Mutating a minibinder against a GrpB-like protein

The target is a GrpB-like predicted nucleotidyltransferase (UPF0157 family) from Pseudomonadota: MNDEAHEKSLGLRDGTLRLMPYRPEWPELYQQEAARIERSVPSDLDIQIHHIGSTSVEGLAAKPILDIALVAKKEDEPRVADALEALGYADRGERSGRHFIREEGMGVRTHNLHLYAPNDDRMIKQIAFRDILRRNPQARDEYMSIKISLLGGARQDYAPGKTDFITALLSA

The starting design is a 75-residue minibinder: QKDIYSLTPELDEKKDTYDITFILSKNGIPLKSESHHVSKEDWVIEIVFTKEEQENFPDVLEEIKSGDSFLLILN

The two are predicted to dock like this:
Amino acid sequence: MNDEAHEKSLGLRDGTLRLMPYRPEWPELYQQEAARIERSVPSDLDIQIHHIGSTSVEGLAAKPILDIALVAKKEDEPRVADALEALGYADRGERSGRHFIREEGMGVRTHNLHLYAPNDDRMIKQIAFRDILRRNPQARDEYMSIKISLLGGARQDYAPGKTDFITALLSA
Amino acid sequence: QKDIYSLTPELDEKKDTYDITFILSKNGIPLKSESHHVSKEDWVIEIVFTKEEQENFPDVLEEIKSGDSFLLILN
Repeated sequence: MNDEAHEKSLGLRDGTLRLMPYRPEWPELYQQEAARIERSVPSDLDIQIHHIGSTSVEGLAAKPILDIALVAKKEDEPRVADALEALGYADRGERSGRHFIREEGMGVRTHNLHLYAPNDDRMIKQIAFRDILRRNPQARDEYMSIKISLLGGARQDYAPGKTDFITALLSA
Repeated sequence: QKDIYSLTPELDEKKDTYDITFILSKNGIPLKSESHHVSKEDWVIEIVFTKEEQENFPDVLEEIKSGDSFLLILN
């Protein structure tokens, strides 16, 4: 039986929460998308692309949605946005950088992409936190529990506890 | 003021399995829970919200799709 008979590694349908164990396909799917983006962006633009979020951490359970950080000079942002839209990304406005989403079919989210200017502190913290979780299995497992409890109607009620955890790890 | 919805996991780790209970709450009051008993080697947990629940949780469902905890916390 080939791997195609197993559950899909990527995609979250409308009206569902799905948590799954780490899939080795996630880095491969990221690399494919990063290559697709690089081919679409005009070659004269200086960009960097990073795999971020929980799918970028081996052994971390996650929602089946890839998170991507794309870094480009502020002046190049309109041309980068045009390239992303040509690839099927939809612009969702400001949400930790300029937020783009990609879906397959009706309401199946596969990618979240965040466009940052160089040296954006939020992007730097994303990469630093990823790297900490990659090297610290205990922190990774603790974070899995916190990540599952992310949601509520008011982020203010839940953000301080998560912020404290991340801040403590970044300060250590 | 908006109603506050949350989804809280309770994880009980065993030798070869996880027992995971999700508790869905509105303004701190539990509405439902779903429990899963899964193998550590090959597990998927999926919670499907009814149409009524989706109407009551629209902000929560969008956060599930758009929010990675890294991004939400750092914002």

The site spans helices, strands and loops of the target, and mixes hydrophobic residues such as Leu17, Phe129 and Leu150 with charged ones such as Asp14, Arg95 and Arg109. All structures and binding outcomes here are predictions from modeled interfaces, not measurements. The starting design, which the modeling cannot place reliably on the target, is the current lead at the outset.

Trial 1 mutates Glu63 to Val in the binder's helix, and predicted binding is weaker. Valine removes a negative charge and generally suits helices less well, but neither version has a dependable pose, so the cause stays open.

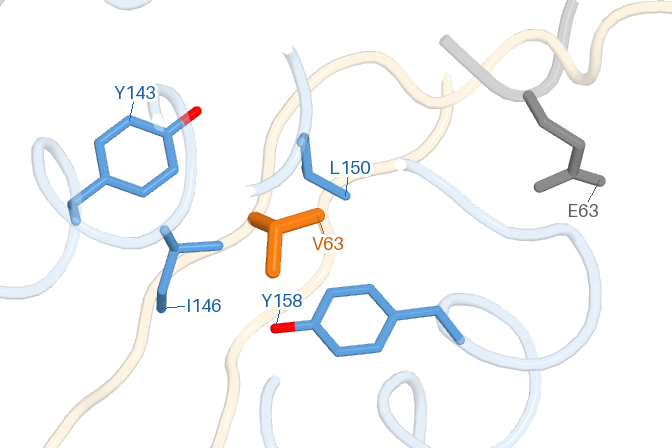
Glu63 to Val near target Tyr143, Leu150 and Tyr158, with the old binder overlaid on the new pose, the old side chain gray, the new one orange and target residues blue. Dashes in these pictures mark polar contacts in a single prediction; the text counts only contacts that most of the models share.

Trial 2 combines Ile4 to Glu, in a loop, with Lys65 to Asp, in the helix. The predicted effect is negative. Both make the binder more acidic, though without a settled pose no contact accounts for the loss.

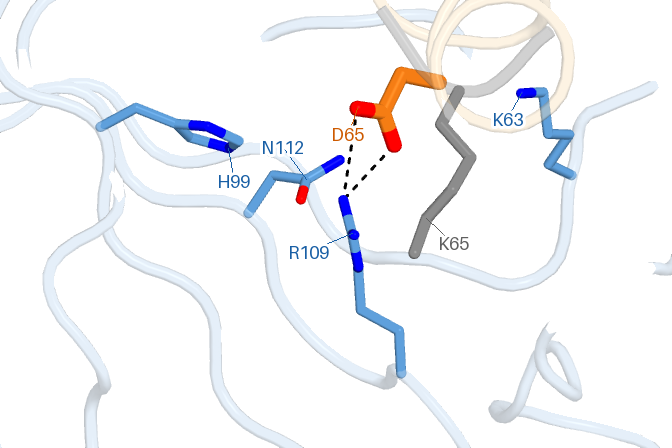
Lys65 to Asp near target Lys63, Arg109 and Asn112, with the old binder overlaid on the new pose.

In trial 3, Trp43 to Met and Glu63 to Ile together come out behind in the prediction. A loop loses an aromatic ring, and the helix again trades its glutamate for a branched hydrophobic residue. The binder's placement remains uncertain, and neither mutation can be singled out.

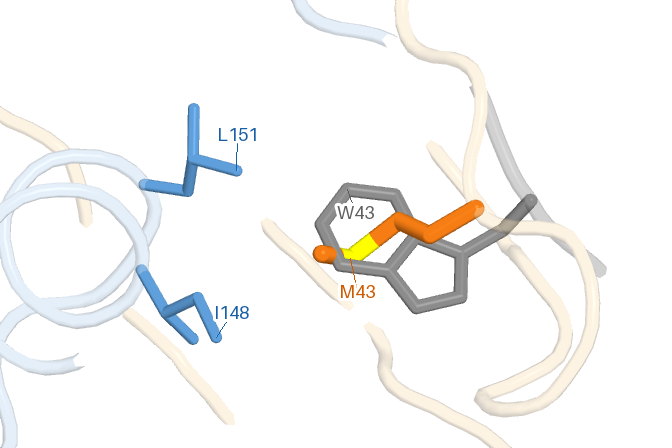
Trp43 to Met near target Ile148 and Leu151, with the old binder overlaid on the new pose.

Trial 4 pairs Asp3 to Glu, in a loop, with Val48 to Ile, in a strand, and predicted binding is about the same. Each adds one carbon while keeping its chemical character. No reliable pose emerges, and neither is kept.

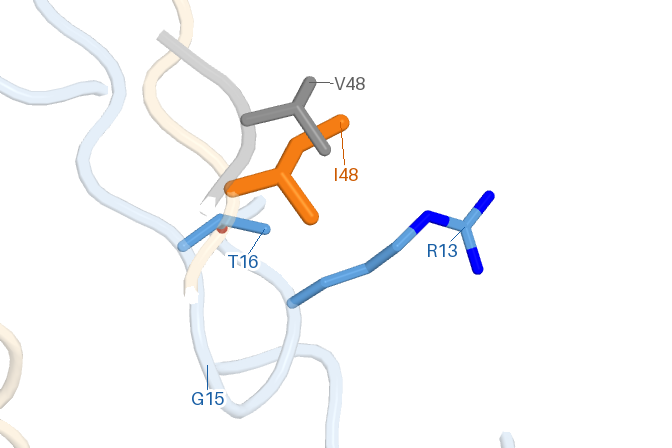
Val48 to Ile near target Arg13, Gly15 and Thr16.

Trial 5 makes two helix mutations, Leu61 to Arg and Ile64 to Phe, which leave predicted binding essentially level. The variant does take up a defined position: Arg61 forms a salt bridge with target Asp14, and Phe64 rests against target Thr16 and Leu17. Plausible contacts alone do not guarantee a gain, and the starting design remains the current lead.

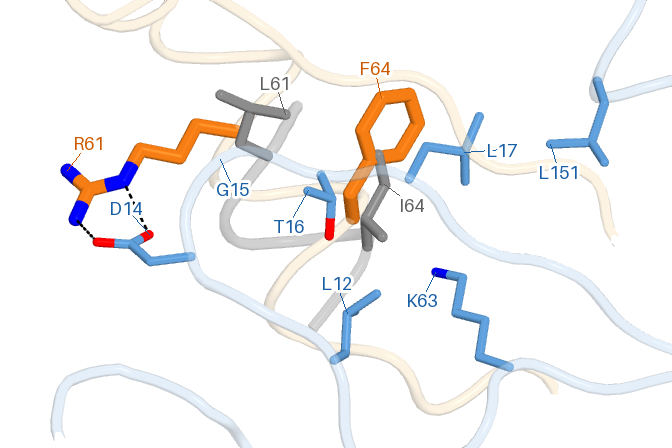
Leu61 to Arg and Ile64 to Phe near target Asp14, Thr16 and Leu17.

Trial 6 introduces Ile45 to Asn, in a strand, and Phe70 to His, in a loop. The pair is predicted to diminish binding. Both replace hydrophobic side chains with more polar ones, but there is no trustworthy pose to show which matters.

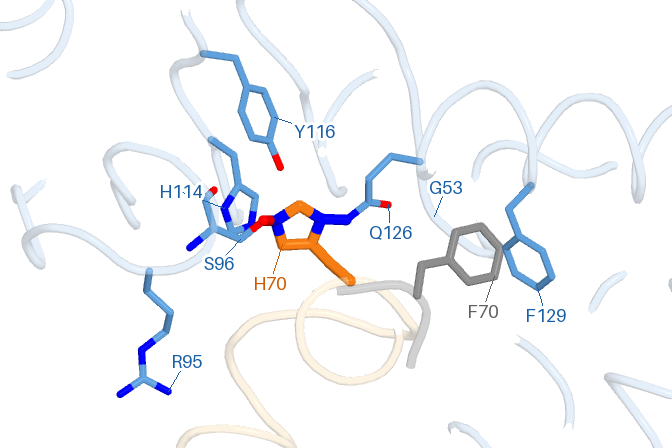
Phe70 to His near target Gly53, Gln126 and Phe129.

Trial 7 mutates Pro9 to Val in the binder's first strand, and predicted binding is much stronger. The binder now has a well-defined pose, yet Val9 only grazes target Leu19, too little to explain such a gain. The likelier reason is the backbone. Proline lacks an amide hydrogen and disrupts strand pairing, whereas valine can donate that hydrogen bond and favors an extended chain. This variant becomes the current lead.

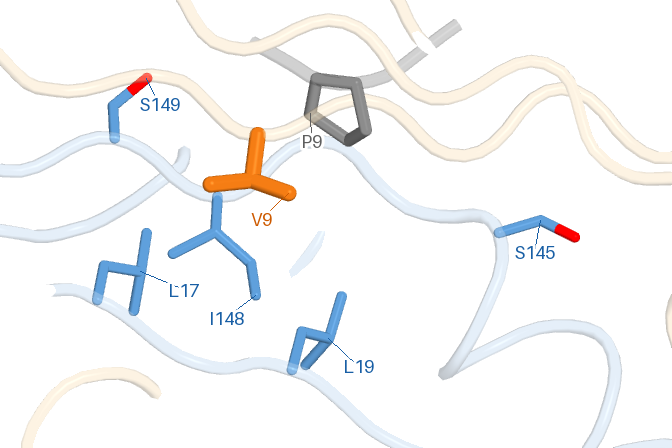
Pro9 to Val near target Leu19, Ile148 and Ser149.

In trial 8, Phe49 to Ser comes out far behind in the prediction. In the current lead, this loop residue lies against target Gly15 and Thr16 and makes a backbone hydrogen bond with Gly15. With serine, the binder loses its defined pose. Serine has the same backbone groups, so the ring's bulk probably helps hold this segment where it can bond.

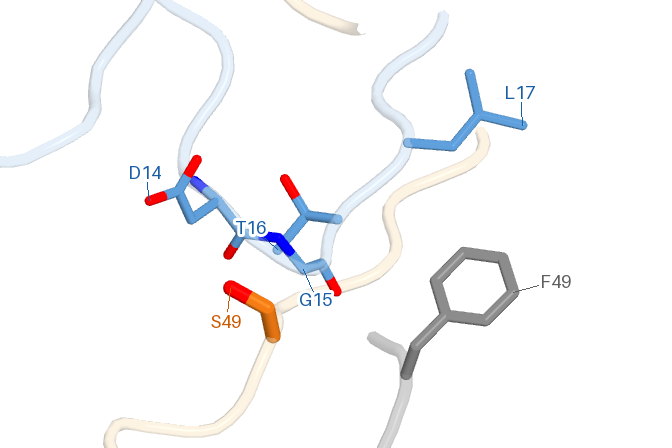
Phe49 to Ser near target Gly15 and Thr16, with the variant overlaid on the earlier design's pose.

Trial 9 combines Glu46 to Trp with Phe70 to Leu, and the predicted effect is strongly negative. Glu46, in a strand, forms a salt bridge with target Arg13 and touches Thr16 and Arg18. Phe70 nestles among target Gly53, Ser54, Val57, Phe129, Arg130, Leu133 and Tyr143. The variant can no longer be placed reliably. Tryptophan cannot replace the charge pairing, and leucine may fill the pocket less well than a flat ring, so either or both could be responsible.

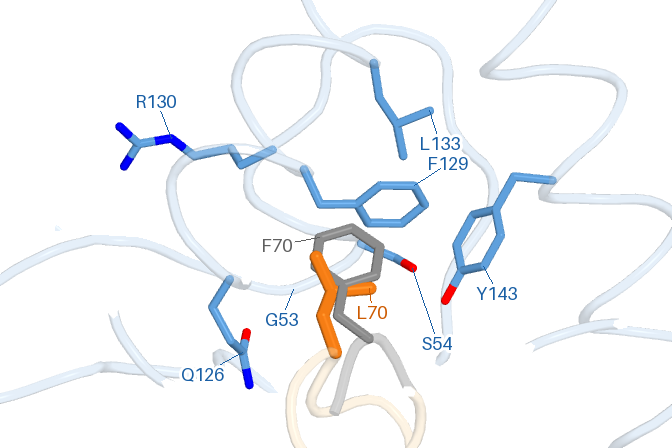
Phe70 to Leu near target Phe129, Leu133 and Tyr143.

Trial 10 brings together Trp43 to Phe and Pro58 to Ser, which are predicted to boost binding. The smaller ring keeps the loop's contacts with target Leu19, Met20 and Pro21, giving up only Ala61. Position 58, in the helix, makes no lasting target contact before or after, though removing proline may ease the local backbone. Elsewhere, binder Ser6 now meets target Leu151 and Thr8 hydrogen-bonds to target Ser149, while Glu13 comes near the like-charged target Asp141. The gain may reflect a better-seated first strand, but cannot be assigned to either mutation. Both join Val9 in the current lead.

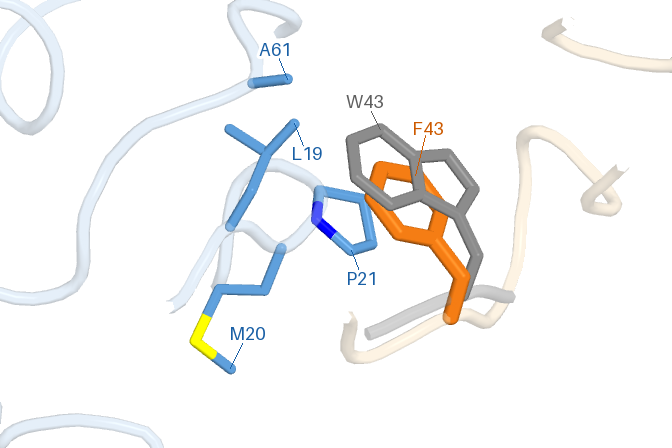
Trp43 to Phe near target Leu19, Met20, Pro21 and Ala61.

With Asp59 to Tyr and Phe70 to Ser in trial 11, predicted binding is weaker. Asp59, in the helix, touches target Gly152 and hydrogen-bonds to the backbone of Gly153, while Phe70 fills its pocket. Neither replacement holds a target contact. The pose shifts, and binder Tyr5 and Leu7 lose their backbone hydrogen bonds to target Gly152 and Leu150. Leu7 and Val9 find new packing nearby, apparently too little to compensate.

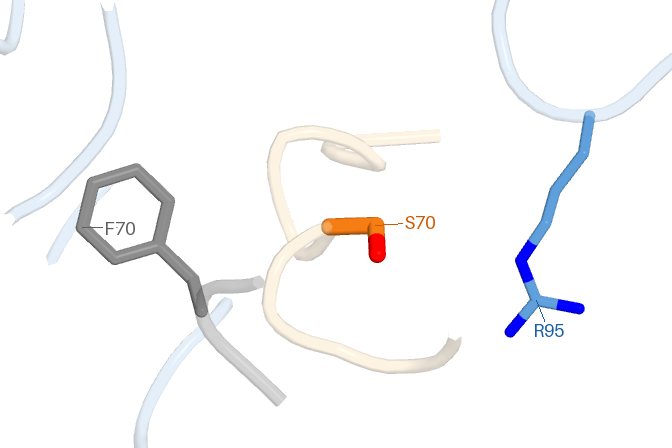
Phe70 to Ser near target Arg95, with the old binder overlaid on the new pose.

Trial 12 tests Phe70 to Trp alone, and the predicted effect is neutral. Tryptophan keeps the same pocket contacts and adds hydrogen bonds to target Gln126 and, through a backbone group, Tyr143. The pocket seems to accept a larger aromatic ring, but the added bonds bring no clear benefit, perhaps because they replace bonds to water. Phe70 stays.

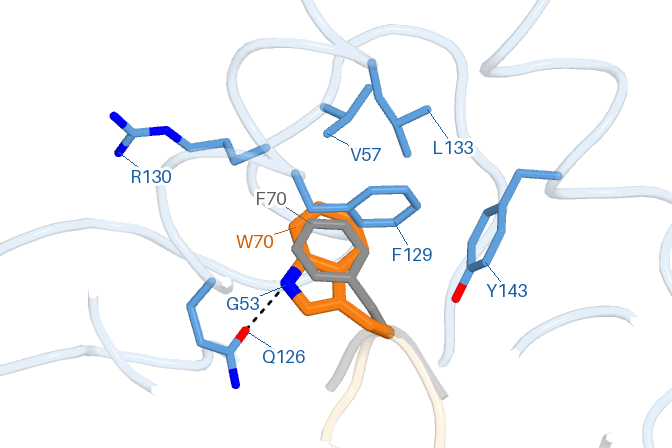
Phe70 to Trp near target Gln126, Phe129 and Tyr143.

In trial 13, Leu74 to Val comes out about even in the prediction. Leucine, in the loop near the binder's end, has no persistent target contact, while valine leans on target Arg122. This contact is probably too peripheral to matter, and the mutation is not kept.

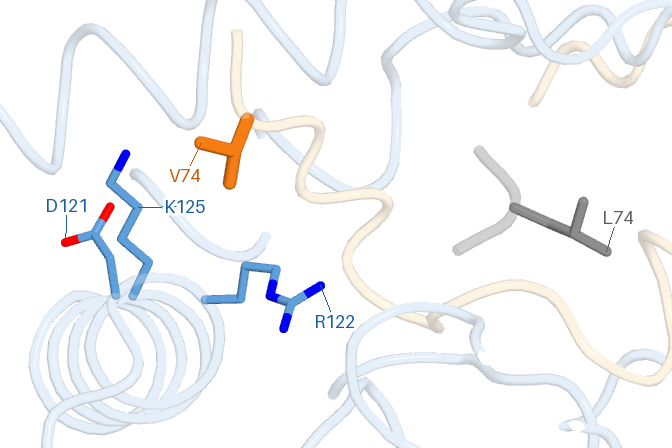
Leu74 to Val near target Asp121, Arg122 and Lys125, with the old binder overlaid on the new pose.

Trial 14 pairs Glu62 to Tyr with Asp68 to Gln, and predicted binding is much weaker. Glu62, in the helix, only brushes target Arg92, and Asp68, in the following loop, hydrogen-bonds to target Gln126. The variant has no dependable pose. These modest contacts do not fully explain the drop, though losing two negative charges near an arginine-rich surface may contribute.

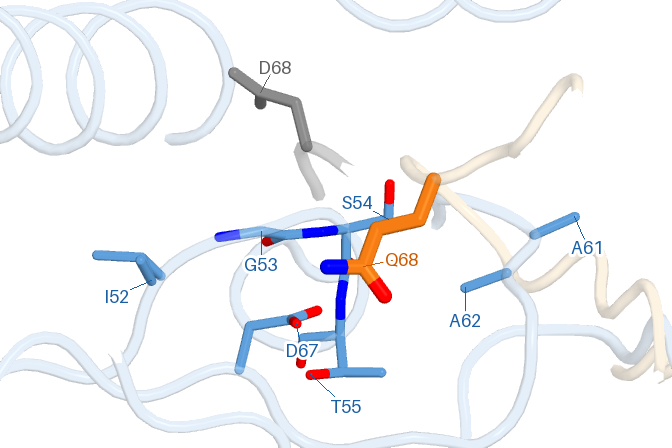
Asp68 to Gln near target Gly53, Ser54 and Asp67, with the variant overlaid on the earlier design's pose.

Trial 15 mutates Ser66 to Asp in the helix, leaving predicted binding little changed. Serine hydrogen-bonds with target Arg95 and Arg109. Aspartate forms salt bridges with both and with Arg92, and touches His99. However, the pose shifts: Tyr5 and Leu7 lose their backbone bonds to the target, while Leu7, Val9 and Leu11 gain packing. Better charge pairing here may be offset by poorer strand pairing there, and Ser66 stays.

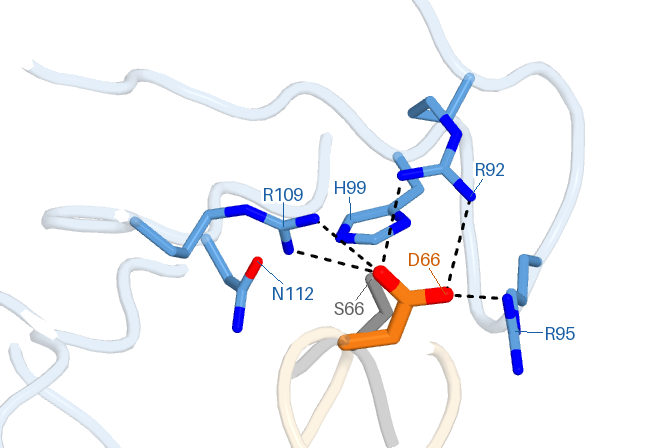
Ser66 to Asp near target Arg92, Arg95, His99 and Arg109.

The best design overall comes from trial 10 and carries Pro9 to Val, Trp43 to Phe and Pro58 to Ser. Its modeled interface is well defined, and its predicted binding is much stronger than at the start: QKDIYSLTVELDEKKDTYDITFILSKNGIPLKSESHHVSKEDFVIEIVFTKEEQENFSDVLEEIKSGDSFLLILN

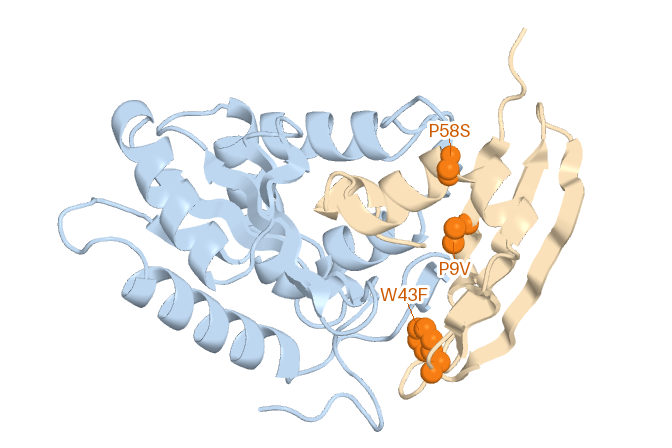
The final complex, with the target pale blue, the binder pale orange and the side chains that differ from the start as orange spheres.

The predictions favor a binder that pairs its backbone with two stretches of this target. Binder Tyr5, Leu7 and Val9 bond to target Gly152, Leu150 and Ile148, while binder Ile45, Ile47 and Phe49 bond to target Leu19, Leu17 and Gly15. The clearest single-mutation lessons lie here: use a strand-friendly residue such as valine at position 9, avoiding proline, and keep a bulky ring at 49, avoiding serine.

Beyond the strands, the predictions favor phenylalanine at 43, tested alongside serine at 58, against target Leu19 to Pro21. Position 70 suits phenylalanine or tryptophan in the pocket by target Phe129, Leu133 and Tyr143. Smaller replacements there always fall behind, though always in company with another mutation.

The modeled interface also favors keeping charged partners: binder Glu46 for target Arg13, Glu63 for Arg95 and Arg155, and Lys65 for Asp14 and Glu103, with Asp59 and Asp68 supplying hydrogen bonds. Of these, only Glu63 is mutated alone, and before a reliable pose exists, so this advice is more tentative. Extra salt bridges or hydrogen bonds bring no predicted gain by themselves, and shifts that break the strand pairing are best avoided.